User: The target is a haemin-degrading HemS/ChuX domain-containing protein from Burkholderiales.

Target sequence: MLTAALPTSGQAAGANAAPLDTCLLLDVDRTQELLSLCAHEGHPLILSGKWVQQQCGLATLQGPISGCAWGQGQLTLHIGSASLSWHEQQVSRTEWRRWREPLGLRHGLRLLDAAQEVALHIGAPLRSPHCEGALWRAWMDWIADIPVSLTHRHTA

Starting minibinder: GITISLAKIDEDDYLYYRVIGIKDGKQLPYKSKKNIPRPFIKVPKSKPVESVSVKKEISKETGKPIFVVTINFKDDPPKIVELPEEDFQ

Here is the predicted structure of the unmutated complex.
Amino acid sequence: MLTAALPTSGQAAGANAAPLDTCLLLDVDRTQELLSLCAHEGHPLILSGKWVQQQCGLATLQGPISGCAWGQGQLTLHIGSASLSWHEQQVSRTEWRRWREPLGLRHGLRLLDAAQEVALHIGAPLRSPHCEGALWRAWMDWIADIPVSLTHRHTA
Amino acid sequence: GITISLAKIDEDDYLYYRVIGIKDGKQLPYKSKKNIPRPFIKVPKSKPVESVSVKKEISKETGKPIFVVTINFKDDPPKIVELPEEDFQ
Repeated sequence: MLTAALPTSGQAAGANAAPLDTCLLLDVDRTQELLSLCAHEGHPLILSGKWVQQQCGLATLQGPISGCAWGQGQLTLHIGSASLSWHEQQVSRTEWRRWREPLGLRHGLRLLDAAQEVALHIGAPLRSPHCEGALWRAWMDWIADIPVSLTHRHTA
Repeated sequence: GITISLAKIDEDDYLYYRVIGIKDGKQLPYKSKKNIPRPFIKVPKSKPVESVSVKKEISKETGKPIFVVTINFKDDPPKIVELPEEDFQ
């Protein structure tokens, strides 16, 4: 399982992120949209970064999302018995990232603060047998407006 | 005009239908508002889907175009989801 090493081991192999990595900038509200989907489904997340260390005392926080609340620019995320909270103004940059690991493609979001440090990295745990789940991939593609391959259609 | 296509996502005990708007051969971004349903329709695998239909209607509430997605199950009442056309940008 690669979850404990997600912040570093899956991306840079001595050079910057490989040229094959994809990084897109998203609008600030796309994070709320993704997390609302995850909360509705109770989807498991893997969280890391500055805020996880500061607010939870952990390098990585993993588990199903049990709640997500938004109000007046403040977002609070509940994962098991832990919680994280931040204000949207603390996020200077929202990065959508796709990168290749030995077992396949991974997707996640990075929220950067004003110092351009990773405040929060949001990903999903690998499924057995060590691949990213189809629902997570579809949600990640959706928030980045990435086209999907279509095999059957219903037209209006 | 906009046509609708559905993509199936298979995960665990569920199927999800992602609703995709297409105009001039291009898939449109979908930007949901806070009060608008997400474009992923969840159905349990325990309810075999018999058919799926999509119909464009005018919302009586807003007067604006909507897409009505109907998922017909073999042995259960249908699931109906309405998506505003304007959310397909």

All structures and binding effects here are computed predictions, not measurements.

What does P37F do to the binder?

Advisor: Predicted affinity rises, and this becomes the working design. Pro37, in a binder loop, has no lasting contact with the target, whereas Phe37 lies against Ser36, Leu37 and His40 on a target helix. Binder Lys31 also gains a salt bridge to target Asp145. The benefit could come from the new contacts or from freeing the loop of proline's rigidity.

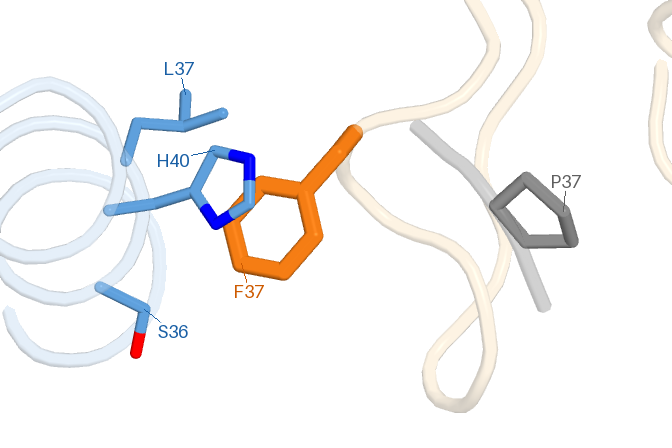
P37F beside target Ser36, Leu37 and His40, with the old binder overlaid on the new pose, the old side chain gray, the new one orange and target residues blue. Each close-up shows one of several predicted models, with close polar atoms joined by dashes; the discussion ignores those that don't recur across predictions.

User: What about F37E at the same position?

Advisor: Predicted affinity holds about level, so Phe37 stays. Glu37 keeps contact with target His40 but gives up Ser36 and Leu37. The ring seems dispensable, which suggests that removing proline explains part of the earlier gain.

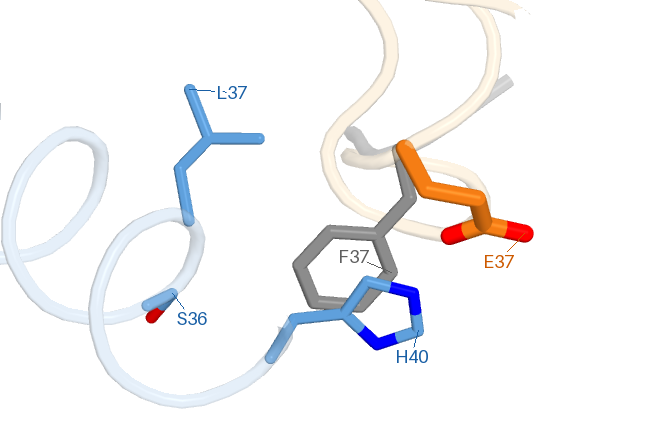
F37E with target Ser36, Leu37 and His40.

User: How do I9A and I22S fare together?

Advisor: They underperform the working design by a wide margin in silico. Ile9, on the binder's first strand, covers target Ala134, Leu135 and Ala138, while Ala9 reaches only Ala134. On the second strand, Ser22 loses Ile22's faint touch on target Leu150. Lost hydrophobic burial is a plausible cause, though this step doesn't separate the changes.

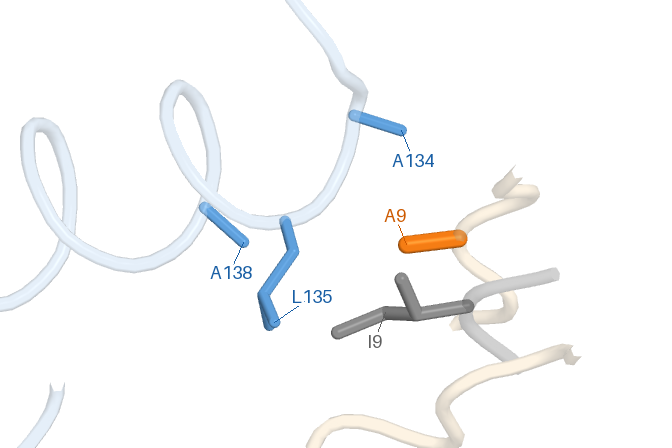
I9A with target Ala134, Leu135 and Ala138.

User: And S5T combined with F37E?

Advisor: Predicted affinity falls sharply. Ser5, on the binder's first strand, only grazes target Leu150 and Arg153; Thr5 rests against Arg153 and hydrogen-bonds to Thr155. Binder Glu37 again holds only target His40, and binder Gln27 loses target Pro147 and Val148. Since F37E alone is about neutral, suspicion falls on S5T or the combination, although threonine's own contacts don't explain the drop.

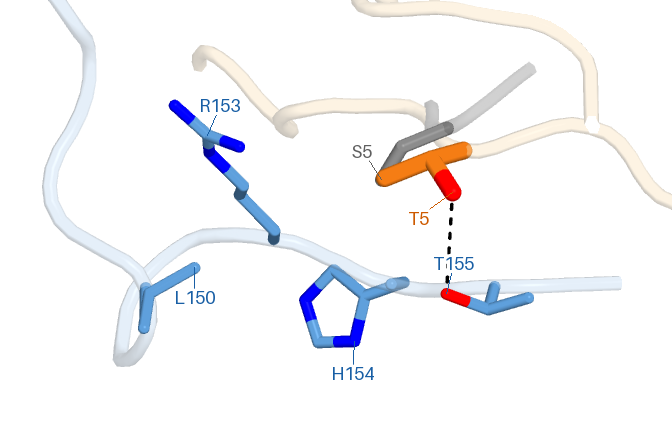
S5T with target Leu150, Arg153, His154 and Thr155.

User: What happens with E11Y and F40L?

Advisor: By the model, this variant is much less likely to bind. Glu11, on the binder's first strand, forms a salt bridge with target Arg127 and hydrogen-bonds to the backbone of Ala134 and Leu135. Tyr11 touches target His43, Arg127 and Leu135 without those bonds. On the binder's fourth strand, Phe40 meets target Leu37, Trp139 and Trp142, but the smaller Leu40 reaches only Trp139. Either loss could contribute.

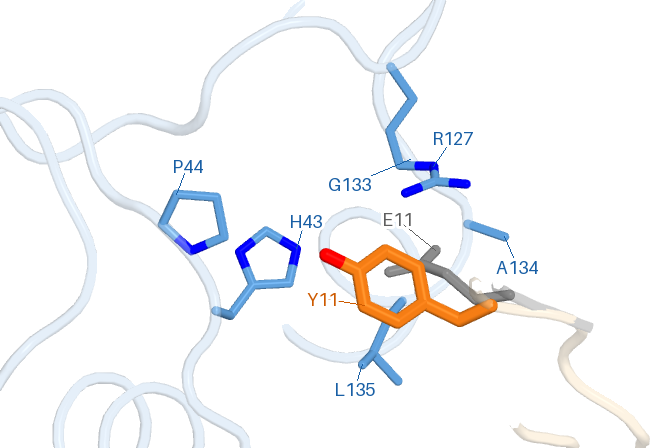
E11Y with target His43, Arg127, Ala134 and Leu135.

User: Suppose the changes are E11D, Y16I and K31A.

Advisor: That set is expected to reduce affinity greatly. Binder Asp11 preserves glutamate's salt bridge and backbone bonds. On the second strand, however, Ile16 lacks the hydroxyl that links Tyr16 to target Glu41. In a binder loop, Ala31 loses Lys31's contacts with target Arg30 and Trp142 and its salt bridge to Asp145. Binder Ile9 also slips off target Leu135 and Ala138, so the damage may be shared.

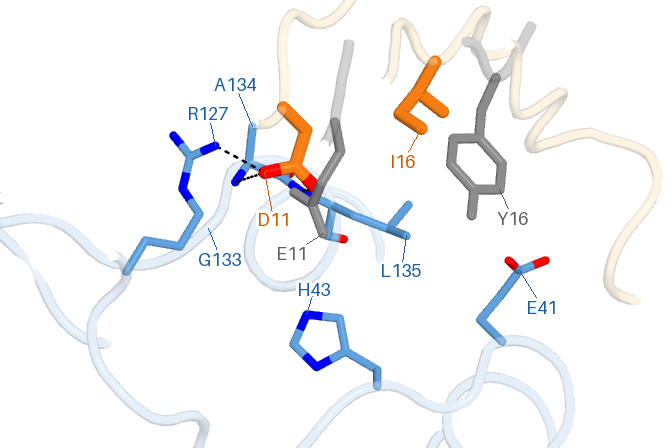
E11D and Y16I with target Glu41, Arg127, Ala134 and Leu135.

User: What does P29W do?

Advisor: It performs about the same in silico and isn't kept. The binder's loop residue Pro29 just brushes target Trp142 and Asp145, while Trp29 spreads across both, plus Ile146 and Pro147. Neighbouring binder Tyr30 loses its backbone hydrogen bond to target Trp142, which may cancel the value of the added surface.

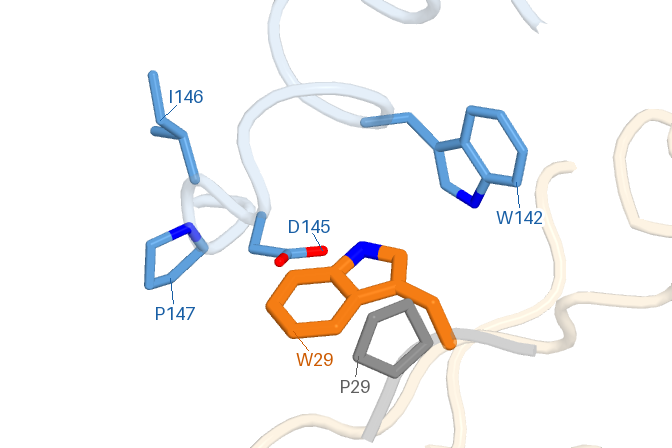
P29W with target Trp142, Asp145, Ile146 and Pro147.

User: How about R18K, I36E and F37I?

Advisor: Predicted affinity falls. Lys18, on the binder's second strand, keeps arginine's contact with target Val148 and adds Trp142. But binder Ile36 lies against target Glu33, Leu37 and Trp142, and neither Glu36 nor Ile37 holds any stable contact. A carboxylate seems poorly suited to that partly greasy, partly acidic patch, though its effect isn't isolated. The working design still carries only P37F.

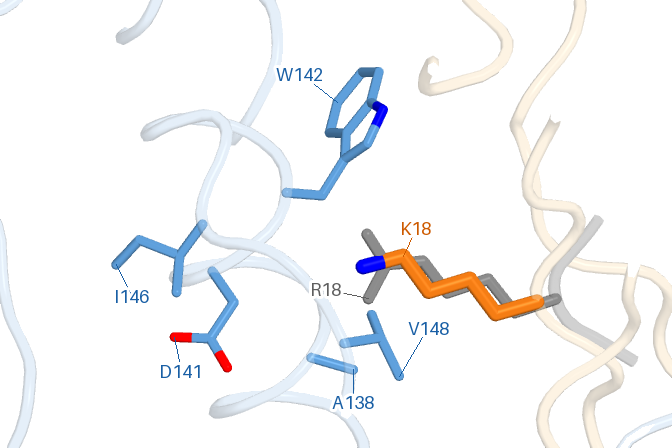
R18K with target Ala138, Trp142 and Val148.

User: What comes of S5V with K31H?

Advisor: The pair outperforms the working design in silico and replaces it. Binder Val5 settles against target Leu150 and Arg153, which serine only grazes. Binder His31 trades lysine's salt bridge for hydrogen bonds to target Glu33, Asp145 and the Trp142 backbone, and removes a positive charge from beside target Arg30. Better nonpolar contact, new bonds and less repulsion could all help.

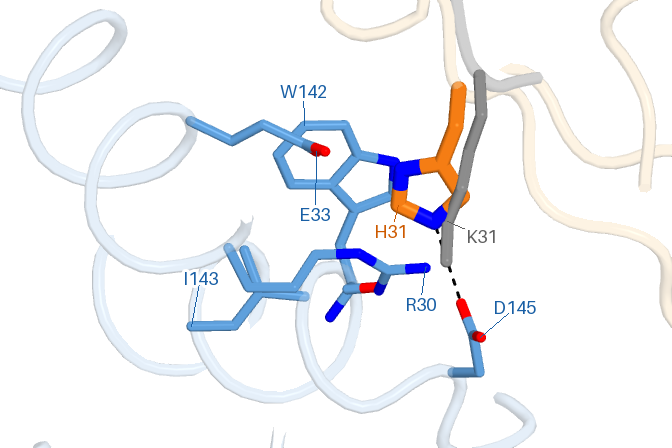
K31H with target Arg30, Glu33, Trp142 and Asp145.

User: And L6T with Q27W?

Advisor: The model makes this variant less likely to bind, so it is dropped. On the binder's first strand, Thr6 swaps leucine's glancing contact with target His152 for one with His154. On the third strand, Trp27 retains target Pro147 but loses Val148, including glutamine's hydrogen bond to its backbone. That loss looks the likelier cause.

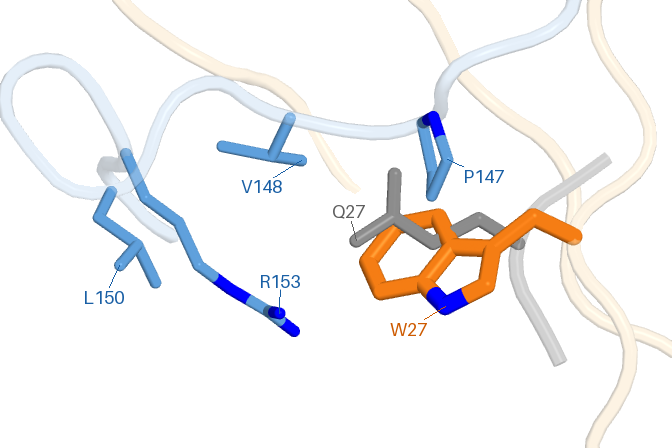
Q27W with target Pro147, Val148, Leu150 and Arg153.

User: What about L6Y and E11N?

Advisor: Predicted affinity is essentially unchanged, and the working design stands. Binder Tyr6 leans on target His154 and pairs with it backbone to backbone. Binder Asn11 still touches target Leu135 but loses the Arg127 salt bridge and the backbone bonds. A gain may offset a loss, or Glu11's bonds may matter less than they appear to.

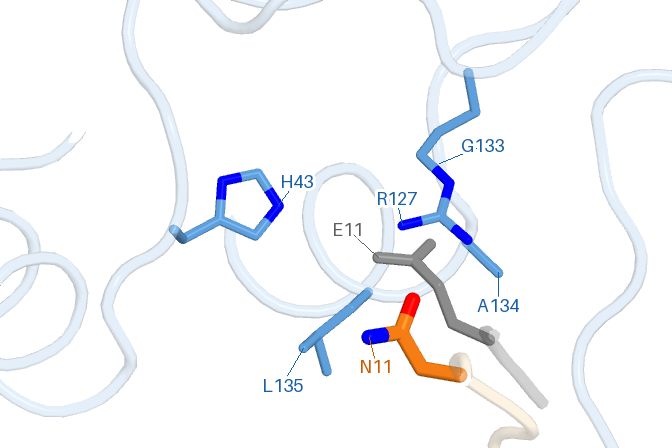
E11N with target Arg127, Gly133, Ala134 and Leu135.

User: What if L6Y comes with R18Q and P39A?

Advisor: Together they are expected to enhance affinity, and all enter the working design. Binder Tyr6 again pairs with target His154, now with binder Glu11 intact. Gln18 only skims target Ala138, Trp142 and Val148, where arginine rests on Trp142. In the binder loop, Ala39 touches target Trp142 just as proline does. The new pairing, the lower charge or a more flexible loop may be responsible.

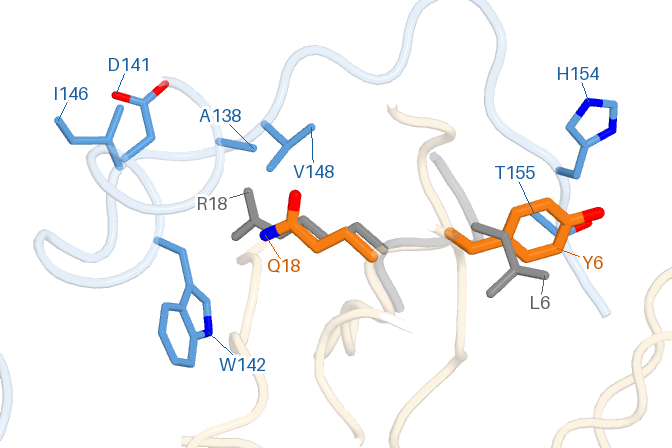
R18Q and L6Y with target Ala138, Trp142, Val148 and His154.

User: How does a step with Y6S and K42R turn out?

Advisor: It underperforms heavily in silico and is set aside. The model cannot place this binder reliably, so there are no new contacts to interpret. In the working design, Tyr6 meets target His154, and Lys42, on the fourth strand, forms a salt bridge with target Glu41. Serine removes bulk and arginine reshapes the charged group, but the cause remains unclear.

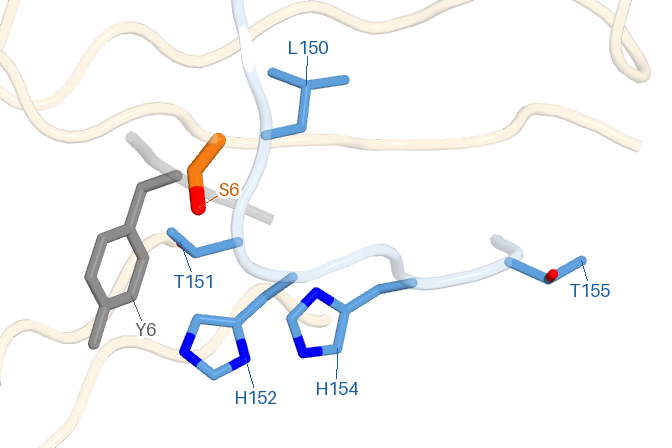
Y6S with target His152, His154 and Thr155.

User: And Y6L with I9V?

Advisor: This is about as likely to bind, by the model, so the working design stays. Binder Leu6 loses the ring's contact with target His154 but keeps the backbone bond, which therefore doesn't seem to need tyrosine. Binder Val9 still covers target Ala134, Leu135 and Ala138, suggesting that a smaller branched side chain suffices.

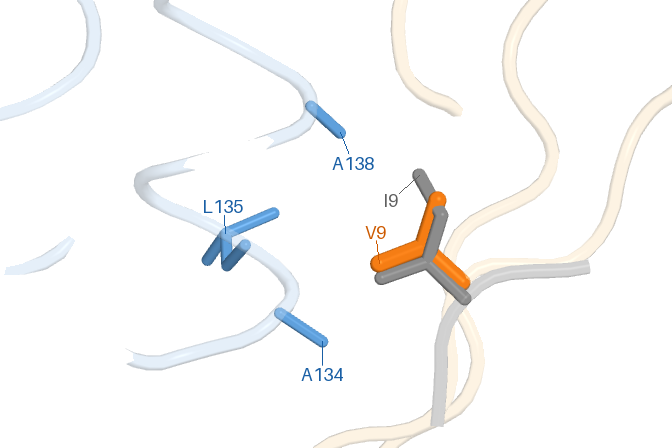
I9V with target Ala134, Leu135 and Ala138.

User: What do I9S, I20L and F40M do?

Advisor: Predicted affinity falls steeply, and no trustworthy arrangement of the complex emerges. The changes alter binder Ile9 by target Leu135, second-strand Ile20 by target Val148, and Phe40 by target Trp139 and Trp142. Small, polar serine probably suits its nonpolar patch poorly, and leucine and methionine change the shape of the others, but blame cannot be divided. None is kept.

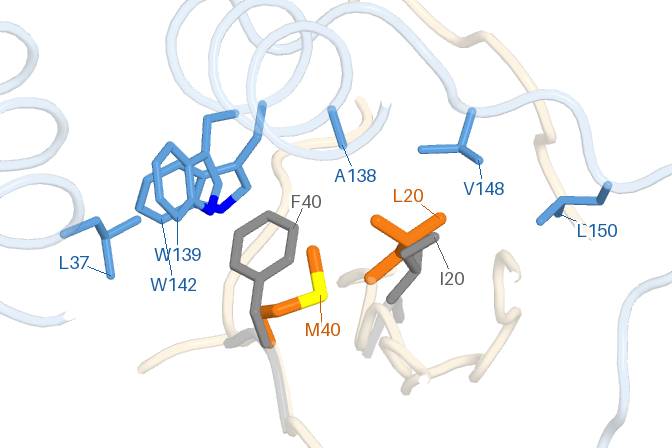
F40M and I20L, overlaid on the earlier design's pose, with target Leu37, Trp139, Trp142 and Val148.

User: Which design is best overall?

Advisor: The working design carrying S5V, L6Y, R18Q, K31H, P37F and P39A. It far outperforms the start in silico, and its interface is predicted with confidence.

Final sequence: GITIVYAKIDEDDYLYYQVIGIKDGKQLPYHSKKNIFRAFIKVPKSKPVESVSVKKEISKETGKPIFVVTINFKDDPPKIVELPEEDFQ

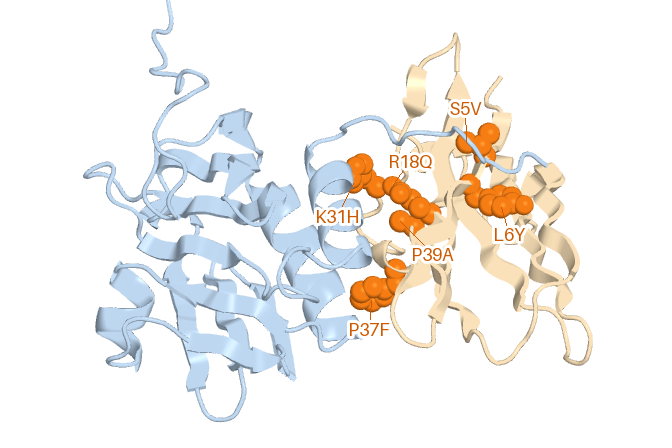
The whole final complex, with the target pale blue, the binder pale orange and side chains that differ from the start as orange spheres.

User: What does this target want from a binder?

Advisor: The predictions favor hydrophobic cover for the target's helices: isoleucine or valine at binder position 9 against Ala134, Leu135 and Ala138, and phenylalanine at 40 and isoleucine at 36 around Trp142. Along the target's tail, they favor binder Val5 by Leu150, binder Ile20 by Val148, and tyrosine or leucine at 6, backbone-paired with His154.

Around these, they favor matched polar groups: binder His31 between target Glu33 and Asp145, binder Tyr16 and Lys42 at target Glu41, and binder Gln27 at the backbone of target Val148. Binder Glu11 fits near target Arg127, though asparagine is tolerated alongside L6Y. Binder position 37 does better with phenylalanine or glutamate than with proline.

They argue against alanine or serine at binder position 9, losing the ring at 40, an acid at 36, and stripping the hydrogen-bonding groups at 16, 27 and 31, while extra bulk at 29 brings no expected gain. Most of these preferences come from combined changes, so each is an inference.